Antibody variants against an F5/8 type C domain-containing protein

Target, an F5/8 type C domain-containing protein: MTFNWVFSGDDNPALKRTCIDLEYSLRPRIMRFLLSRFDVDADFTNFYFDVNVDKQWVSISDKTPKEYAIKISPDFDQAINGSSFSSVA

Starting antibody Fv, with heavy (H:) and light (L:) chains each numbered sequentially: VH: EVQLVQSGAEVKKPGSSVKVSCKASGGTFSNLTLSWVRQAPGQGLEWMGVIITKSGTTNYAQKFQGRVTITADESTSTAYMELSSLRSEDTAVYYCARQLDLISFILSWGQGTLVTVSS VL: NFMLTQPHSVSESPGKTVTISCTRSSGDSSNFYEQWYQQRPGSAPTTVIYEFDFRRSGVPDRFSGSIDSSSNSASLTISGLKTEDEADYYCQSVDYSEKSLVFGGGTKLTVL

A model of the two together, with the target as the first chain:
Amino acid sequence: MTFNWVFSGDDNPALKRTCIDLEYSLRPRIMRFLLSRFDVDADFTNFYFDVNVDKQWVSISDKTPKEYAIKISPDFDQAINGSSFSSVA
Amino acid sequence: EVQLVQSGAEVKKPGSSVKVSCKASGGTFSNLTLSWVRQAPGQGLEWMGVIITKSGTTNYAQKFQGRVTITADESTSTAYMELSSLRSEDTAVYYCARQLDLISFILSWGQGTLVTVSS
Amino acid sequence: NFMLTQPHSVSESPGKTVTISCTRSSGDSSNFYEQWYQQRPGSAPTTVIYEFDFRRSGVPDRFSGSIDSSSNSASLTISGLKTEDEADYYCQSVDYSEKSLVFGGGTKLTVL
């Protein structure tokens, strides 16, 4: 799965550190959600996510094929954006 | 379940190259993310790099950058790892592994291939 | 850039419980999602635990994973120890900044 980092302003070391911290928080959370919906042998390279760094909000990217997005979109926001990104699931 | 079967043991001289194969079965090859992990005798596991078979996208551990090449052949469902400029320190068992994604964990391991580098 | 530290060896009697620790050196965030691999002598590793507490298919439920975010550590716990559990155990994490997998040094479990 691939993250697209969306932010306002210039790329700088503080922003880079924030993206690394967000990836440490978000990637395991999203992977556990996907594993609750898909077999471990599924092709997870089909999943693209847009991470709004300023809002700390994740959305399913339009790059994700619709047949994959439709399977997770009903529950995605509650599962991923419903609690603080600083928590371990 | 995906099974990974590797090529046989090899003996190489310093300065040469080795190319180890990993044939995948029990899944769709273009859906696989495959990596290579080595283990020197009596030592721990060391990750070398990964390929997404669909796109050919690779990522290599910094230690091996410039010496390792990972490729995939969809027509034979086989991935390859080539390590060049071999030294005695490269003597190890080389494992093919299936990763869940490009930067994720391993789910399946090949049986390993012993590569011995000696004069 | 971080290291994963495991005890070199642990031992315990059959039927007892052992815990193998895995500690991250850098003091990074508390989101610590470790994997665990078992390697019996002369064999390839097998995946036991992924995403810190999921068991791989066929792994007995006496194997469990946990995390302690306050100490930047993960643990593998094996209850009801059997002689067949004698193996090397490796923890593994992902270095997202280097886009690479990082293994711990391994722990030899002896069942006496």

All structures and binding outcomes here are computed predictions, not experimental measurements.

1. Q: Is L:D53F a predicted upgrade over the starting design for binding? A: No, it's a sideways move. Neither aspartate nor phenylalanine at this CDR-L2 position keeps steady contact with the target, which may be why trading a charge for an aromatic ring matters so little. The starting design remains the running best.

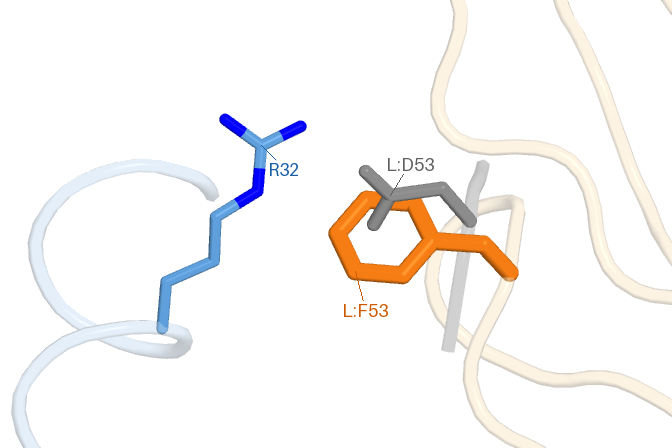
L:D53F and target Arg32, with the old side chain gray, the new one orange and target residues blue. In every panel, a dashed line is a polar contact in that particular model; only those that persist from model to model count as bonds in the text.

2. Q: Would L:D28P be a gain or a loss for binding? A: A predicted gain. In CDR-L1, L:Asp28 has no lasting contact, whereas proline rests against Tyr24 on a target helix. L:Ser97 also meets target Ile20, although H:Asp101 loses its salt bridge to target Arg27. Proline's nonpolar ring suits an aromatic neighbor and may also steady the loop. This design becomes the running best.

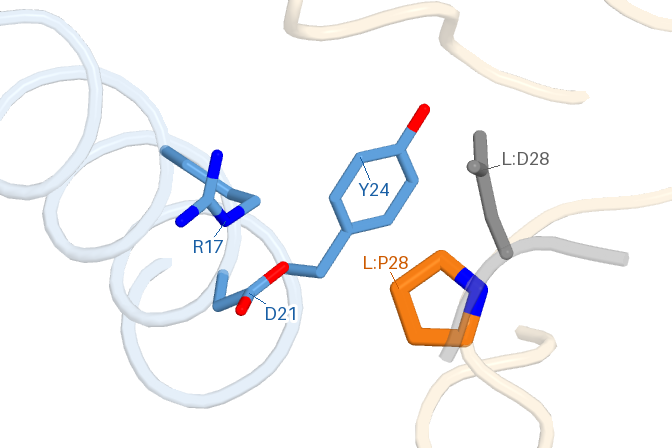
L:D28P with target Arg17, Asp21 and Tyr24.

3. Q: Does L:Y96N + L:S97K strengthen binding to the target? A: No, predicted binding gets far weaker. In CDR-L3, L:Tyr96 lies against target Glu23, Tyr24 and Arg27, with a backbone hydrogen bond to Tyr24; asparagine keeps only the Tyr24 packing. L:Lys97 gives up serine's contact with target Ile20. The binder shifts, gaining some salt bridges but losing its contacts with target Asp43 and the packing of L:Pro28. Removing the broad aromatic ring may be costly, but either swap could be responsible. Both are dropped.

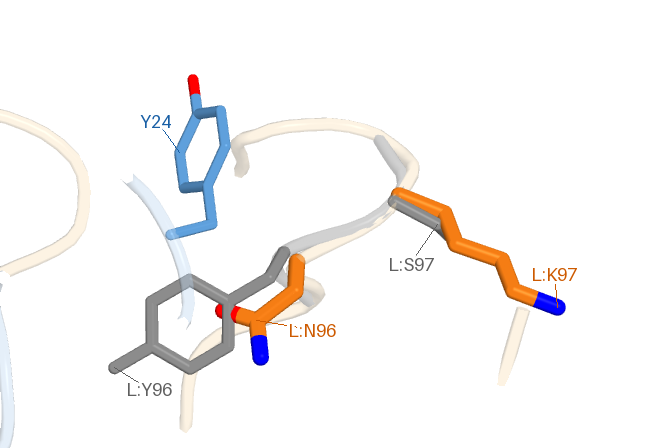
L:Y96N + L:S97K with target Tyr24, the old binder overlaid on the new pose.

4. Q: Would L:F52S likely compromise the binder's hold on the target? A: Unlikely; the predicted hold stays about the same. L:Phe52 in CDR-L2 leans on target Arg32, while the smaller serine makes no steady contact. That packing therefore seems dispensable. The running best keeps phenylalanine.

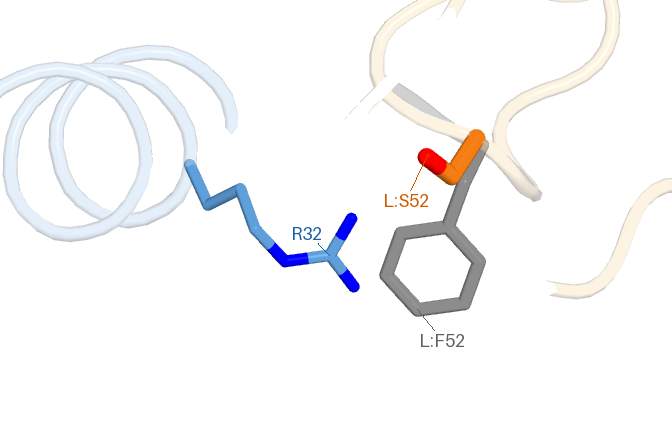
L:F52S with target Arg32.

5. Q: Would the L:N31F variant outcompete the running best for the target? A: Plausibly not; they are predicted to be evenly matched. L:Asn31 in CDR-L1 only grazes target Tyr24, Ser87 and Ala89, while phenylalanine settles against Tyr24 and Ser25. The closer packing brings no evident benefit, and the swap is not kept.

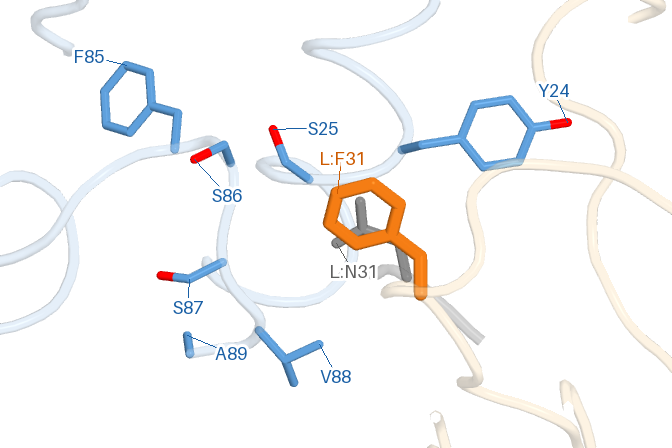
L:N31F with target Tyr24, Ser25 and the stretch from Phe85 to Ala89.

6. Q: Does the H:R98N + L:P28I variant lose affinity for the target? A: Yes, predicted affinity is lost. H:Arg98 in CDR-H3 forms a salt bridge with target Asp41 and a hydrogen bond to the backbone of target Val40. The shorter, neutral asparagine does neither. Isoleucine also loses proline's contact with target Tyr24, and the binder shifts, giving up contacts with target Asp43 while forming others. Either swap could explain the decline, and neither is carried forward.

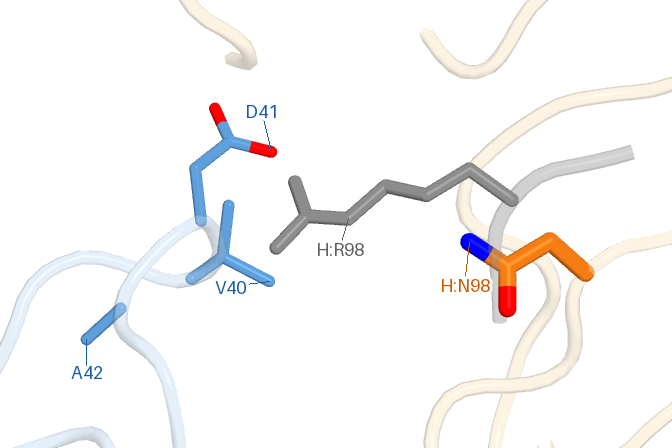
H:R98N with target Val40, Asp41 and Ala42.

7. Q: Is L:S30T a predicted upgrade over the running best for binding? A: No, it's a sideways move. L:Ser30 in CDR-L1 has no steady target partner, and threonine, one methyl group larger, merely brushes target Tyr24. H:Phe105 picks up target Val40 without apparent benefit. Serine stays.

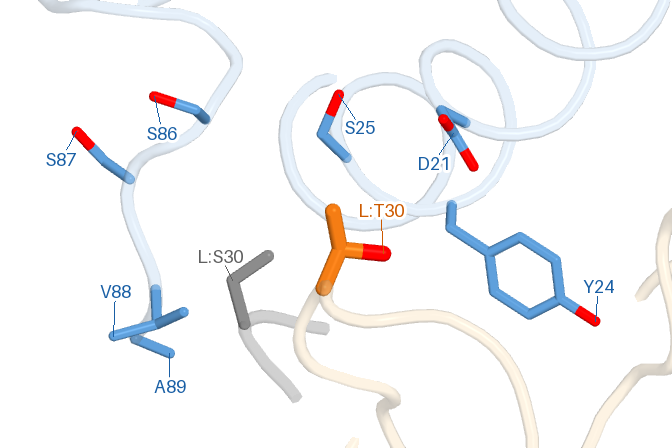
L:S30T with target Asp21, Tyr24, Ser25 and Ser86 through Ala89.

8. Q: Would L:Y33D be a gain or a loss for binding? A: A predicted loss. L:Tyr33 in CDR-L1 spans target Pro28, Arg32 and Ala89, whereas aspartate reaches only Pro28. H:Ile103 also loses its packing against target Arg27. A negative charge might seem a good match for Arg32, but no salt bridge forms, suggesting that this spot needs the ring's reach and surface. Tyrosine stays.

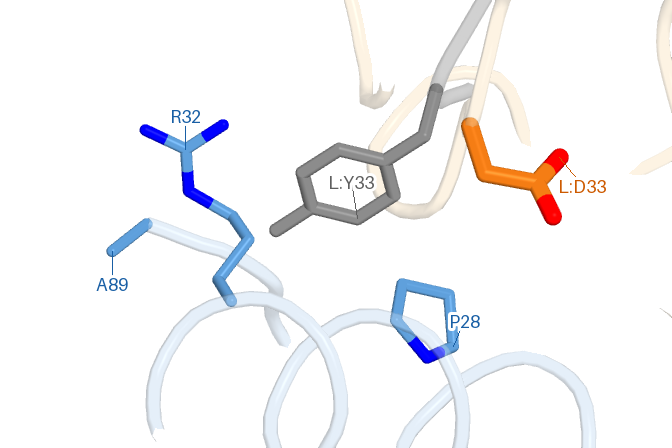
L:Y33D with target Pro28, Arg32 and Ala89.

9. Q: Does L:F52N strengthen binding to the target? A: No, modelled binding gets weaker. Asparagine only skims target Arg32, where phenylalanine packs. Nearby, L:Glu51 gains a salt bridge to that arginine, while L:Phe54 parts from target Leu35. Since serine is tolerated here, lost Arg32 packing cannot alone explain the result; asparagine may instead disturb the neighboring loop residues. The swap is dropped.

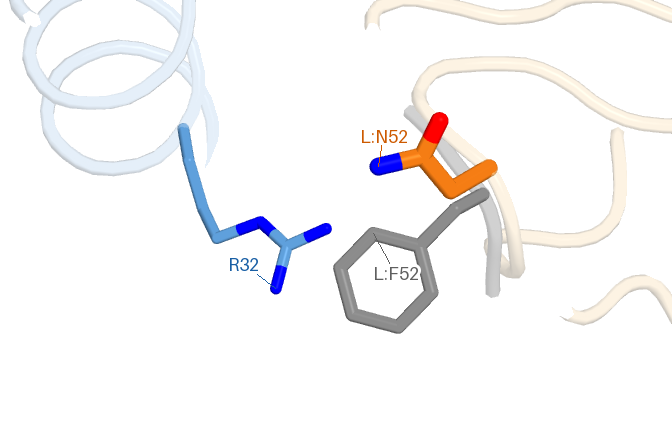
L:F52N with target Arg32.

10. Q: Would L:P28Y + L:N31L likely compromise the binder's hold? A: Yes, it is predicted to loosen. Tyrosine, like proline, lies against target Tyr24, and leucine trades asparagine's glancing contacts for packing with target Val88. H:Asp101 regains its salt bridge to target Arg27. These contacts do not explain the decline, and neither swap is tested alone. The running best is unchanged.

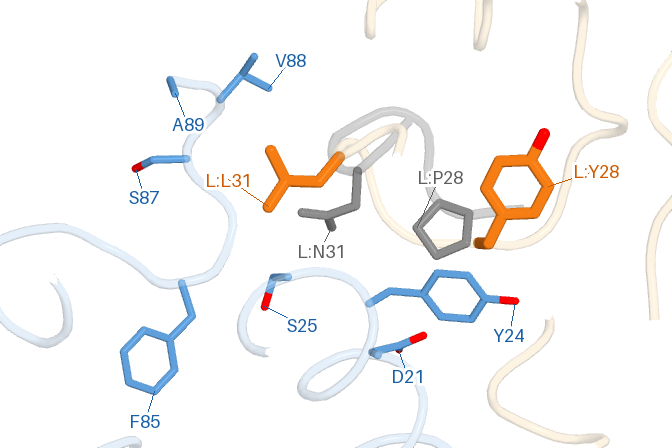
L:P28Y + L:N31L with target residues including Tyr24, Ser25 and Val88.

11. Q: Would the H:I103L + L:F52M variant outcompete the running best? A: Yes, it is predicted to. In CDR-H3, leucine rests against target Arg27 as isoleucine does, while methionine in CDR-L2 retains only a light touch of phenylalanine's contact with target Arg32. H:Asp101 gains packing with target Met1. A subtly better fit is possible, but the credit cannot be assigned to one swap. Both enter the running best.

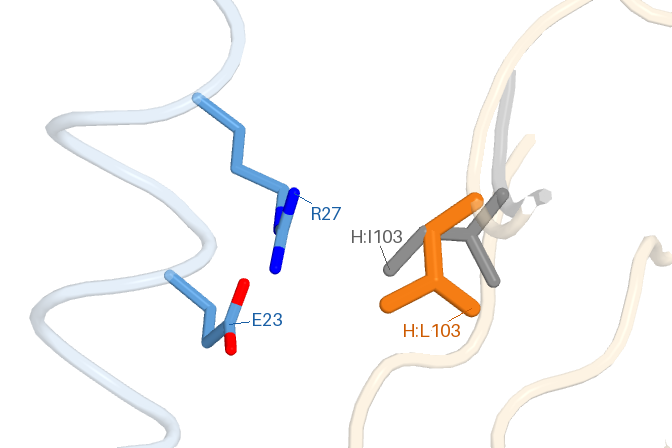
H:I103L with target Glu23 and Arg27.

12. Q: Does the H:T33V variant lose affinity for the target? A: No, it gains predicted affinity. Valine replaces threonine's hydroxyl with a methyl group in CDR-H1, and both residues only graze target Thr45. Elsewhere, H:Asp101 meets target Phe44 and L:Tyr50 leaves target Val40. The direct contact offers no explanation, so the benefit may be indirect. This design becomes the running best.

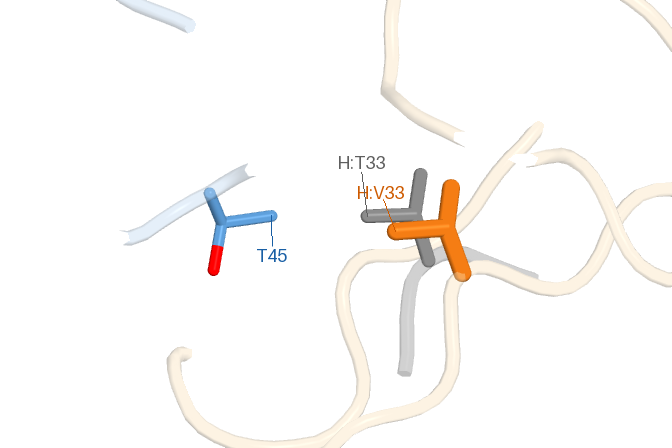
H:T33V with target Thr45.

13. Q: Is H:L103E a predicted upgrade over the running best for binding? A: No, it's a sideways move. Glutamate replaces leucine's packing against target Arg27 with a salt bridge, but also sits near the negative charge of target Glu23. Attraction and repulsion may roughly cancel. L:Tyr50 also regains target Val40. Leucine stays.

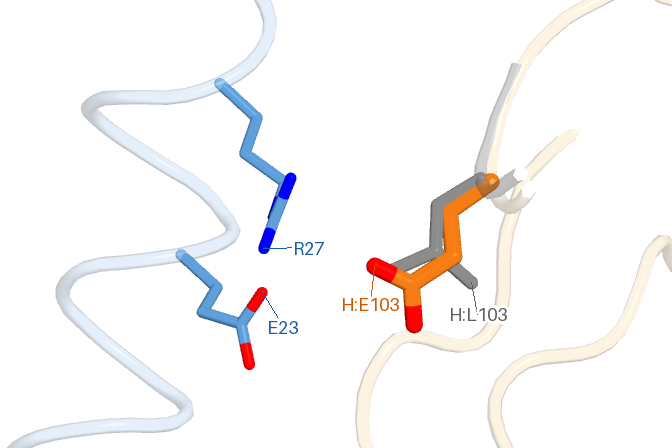
H:L103E with target Glu23 and Arg27.

14. Q: Would L:P28Q + L:D95Y be a gain or a loss for binding? A: A predicted loss. Glutamine gives up proline's packing against target Tyr24, while aspartate and tyrosine at position 95 of CDR-L3 both just brush that residue. The missing proline contact is a plausible cause, though the pair leaves this unproven. Neither swap is kept.

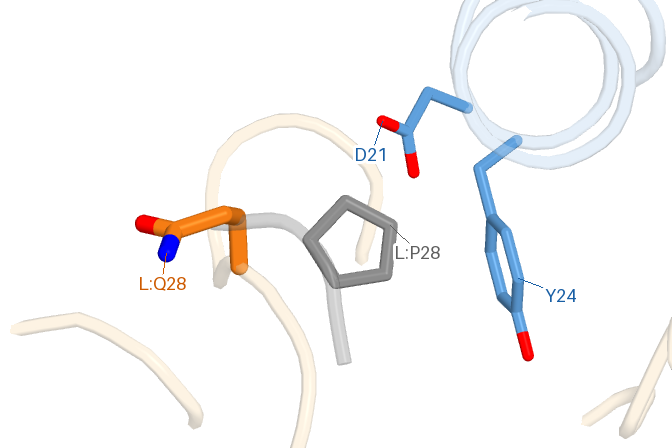
L:P28Q with target Asp21 and Tyr24.

15. Q: Does H:S104D strengthen binding to the target? A: No, computed binding stays about the same. Serine and aspartate at this CDR-H3 position both make only slight contact with target Met31, so the added charge seems to find no partner. A new backbone hydrogen bond between L:Val94 and target Tyr24 brings no clear advantage. Serine stays.

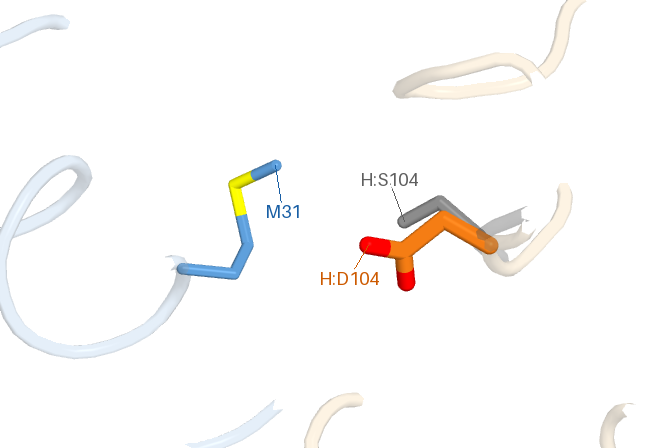
H:S104D with target Met31.

The best design overall carries L:D28P + H:I103L + L:F52M + H:T33V. It is predicted to bind far better than the start, and its interface is modelled with confidence.

Final sequence: VH: EVQLVQSGAEVKKPGSSVKVSCKASGGTFSNLVLSWVRQAPGQGLEWMGVIITKSGTTNYAQKFQGRVTITADESTSTAYMELSSLRSEDTAVYYCARQLDLLSFILSWGQGTLVTVSS VL: NFMLTQPHSVSESPGKTVTISCTRSSGPSSNFYEQWYQQRPGSAPTTVIYEMDFRRSGVPDRFSGSIDSSSNSASLTISGLKTEDEADYYCQSVDYSEKSLVFGGGTKLTVL

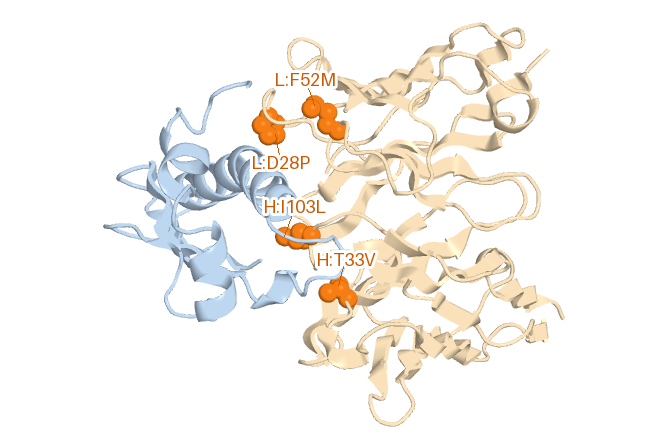
The whole final complex, with the target pale blue, the binder pale orange and side chains that differ from the start as orange spheres.

The predictions favor ring-shaped side chains against the target's helical surface: L:Pro28 on Tyr24, L:Tyr96 across Glu23, Tyr24 and Arg27, and L:Tyr33 on target Pro28 and Arg32. Single swaps support L:Pro28 and L:Tyr33, while the evidence for L:Tyr96 comes from a pair. H:Val33 is also favored, as are H:Leu103 and L:Met52 together.

In the final model, H:Leu100 covers the target's nonpolar patch of Met31, Leu35, Val40 and Phe44, helped by H:Phe105, H:Leu107, L:Tyr50 and L:Phe54, though none of these is varied. Positive side chains meet the target's acidic loop, H:Arg98 at Asp41 and H:Lys54 at Asp43.

The predictions argue against shrinking L:Tyr33 or L:Tyr96 to short polar residues, placing asparagine at light-chain position 52, or using the combinations that remove L:Pro28 or H:Arg98. They also give little reason to chase contacts for their own sake: extra packing at light-chain position 31 brings no predicted gain, and the best design has no salt bridge to target Arg27.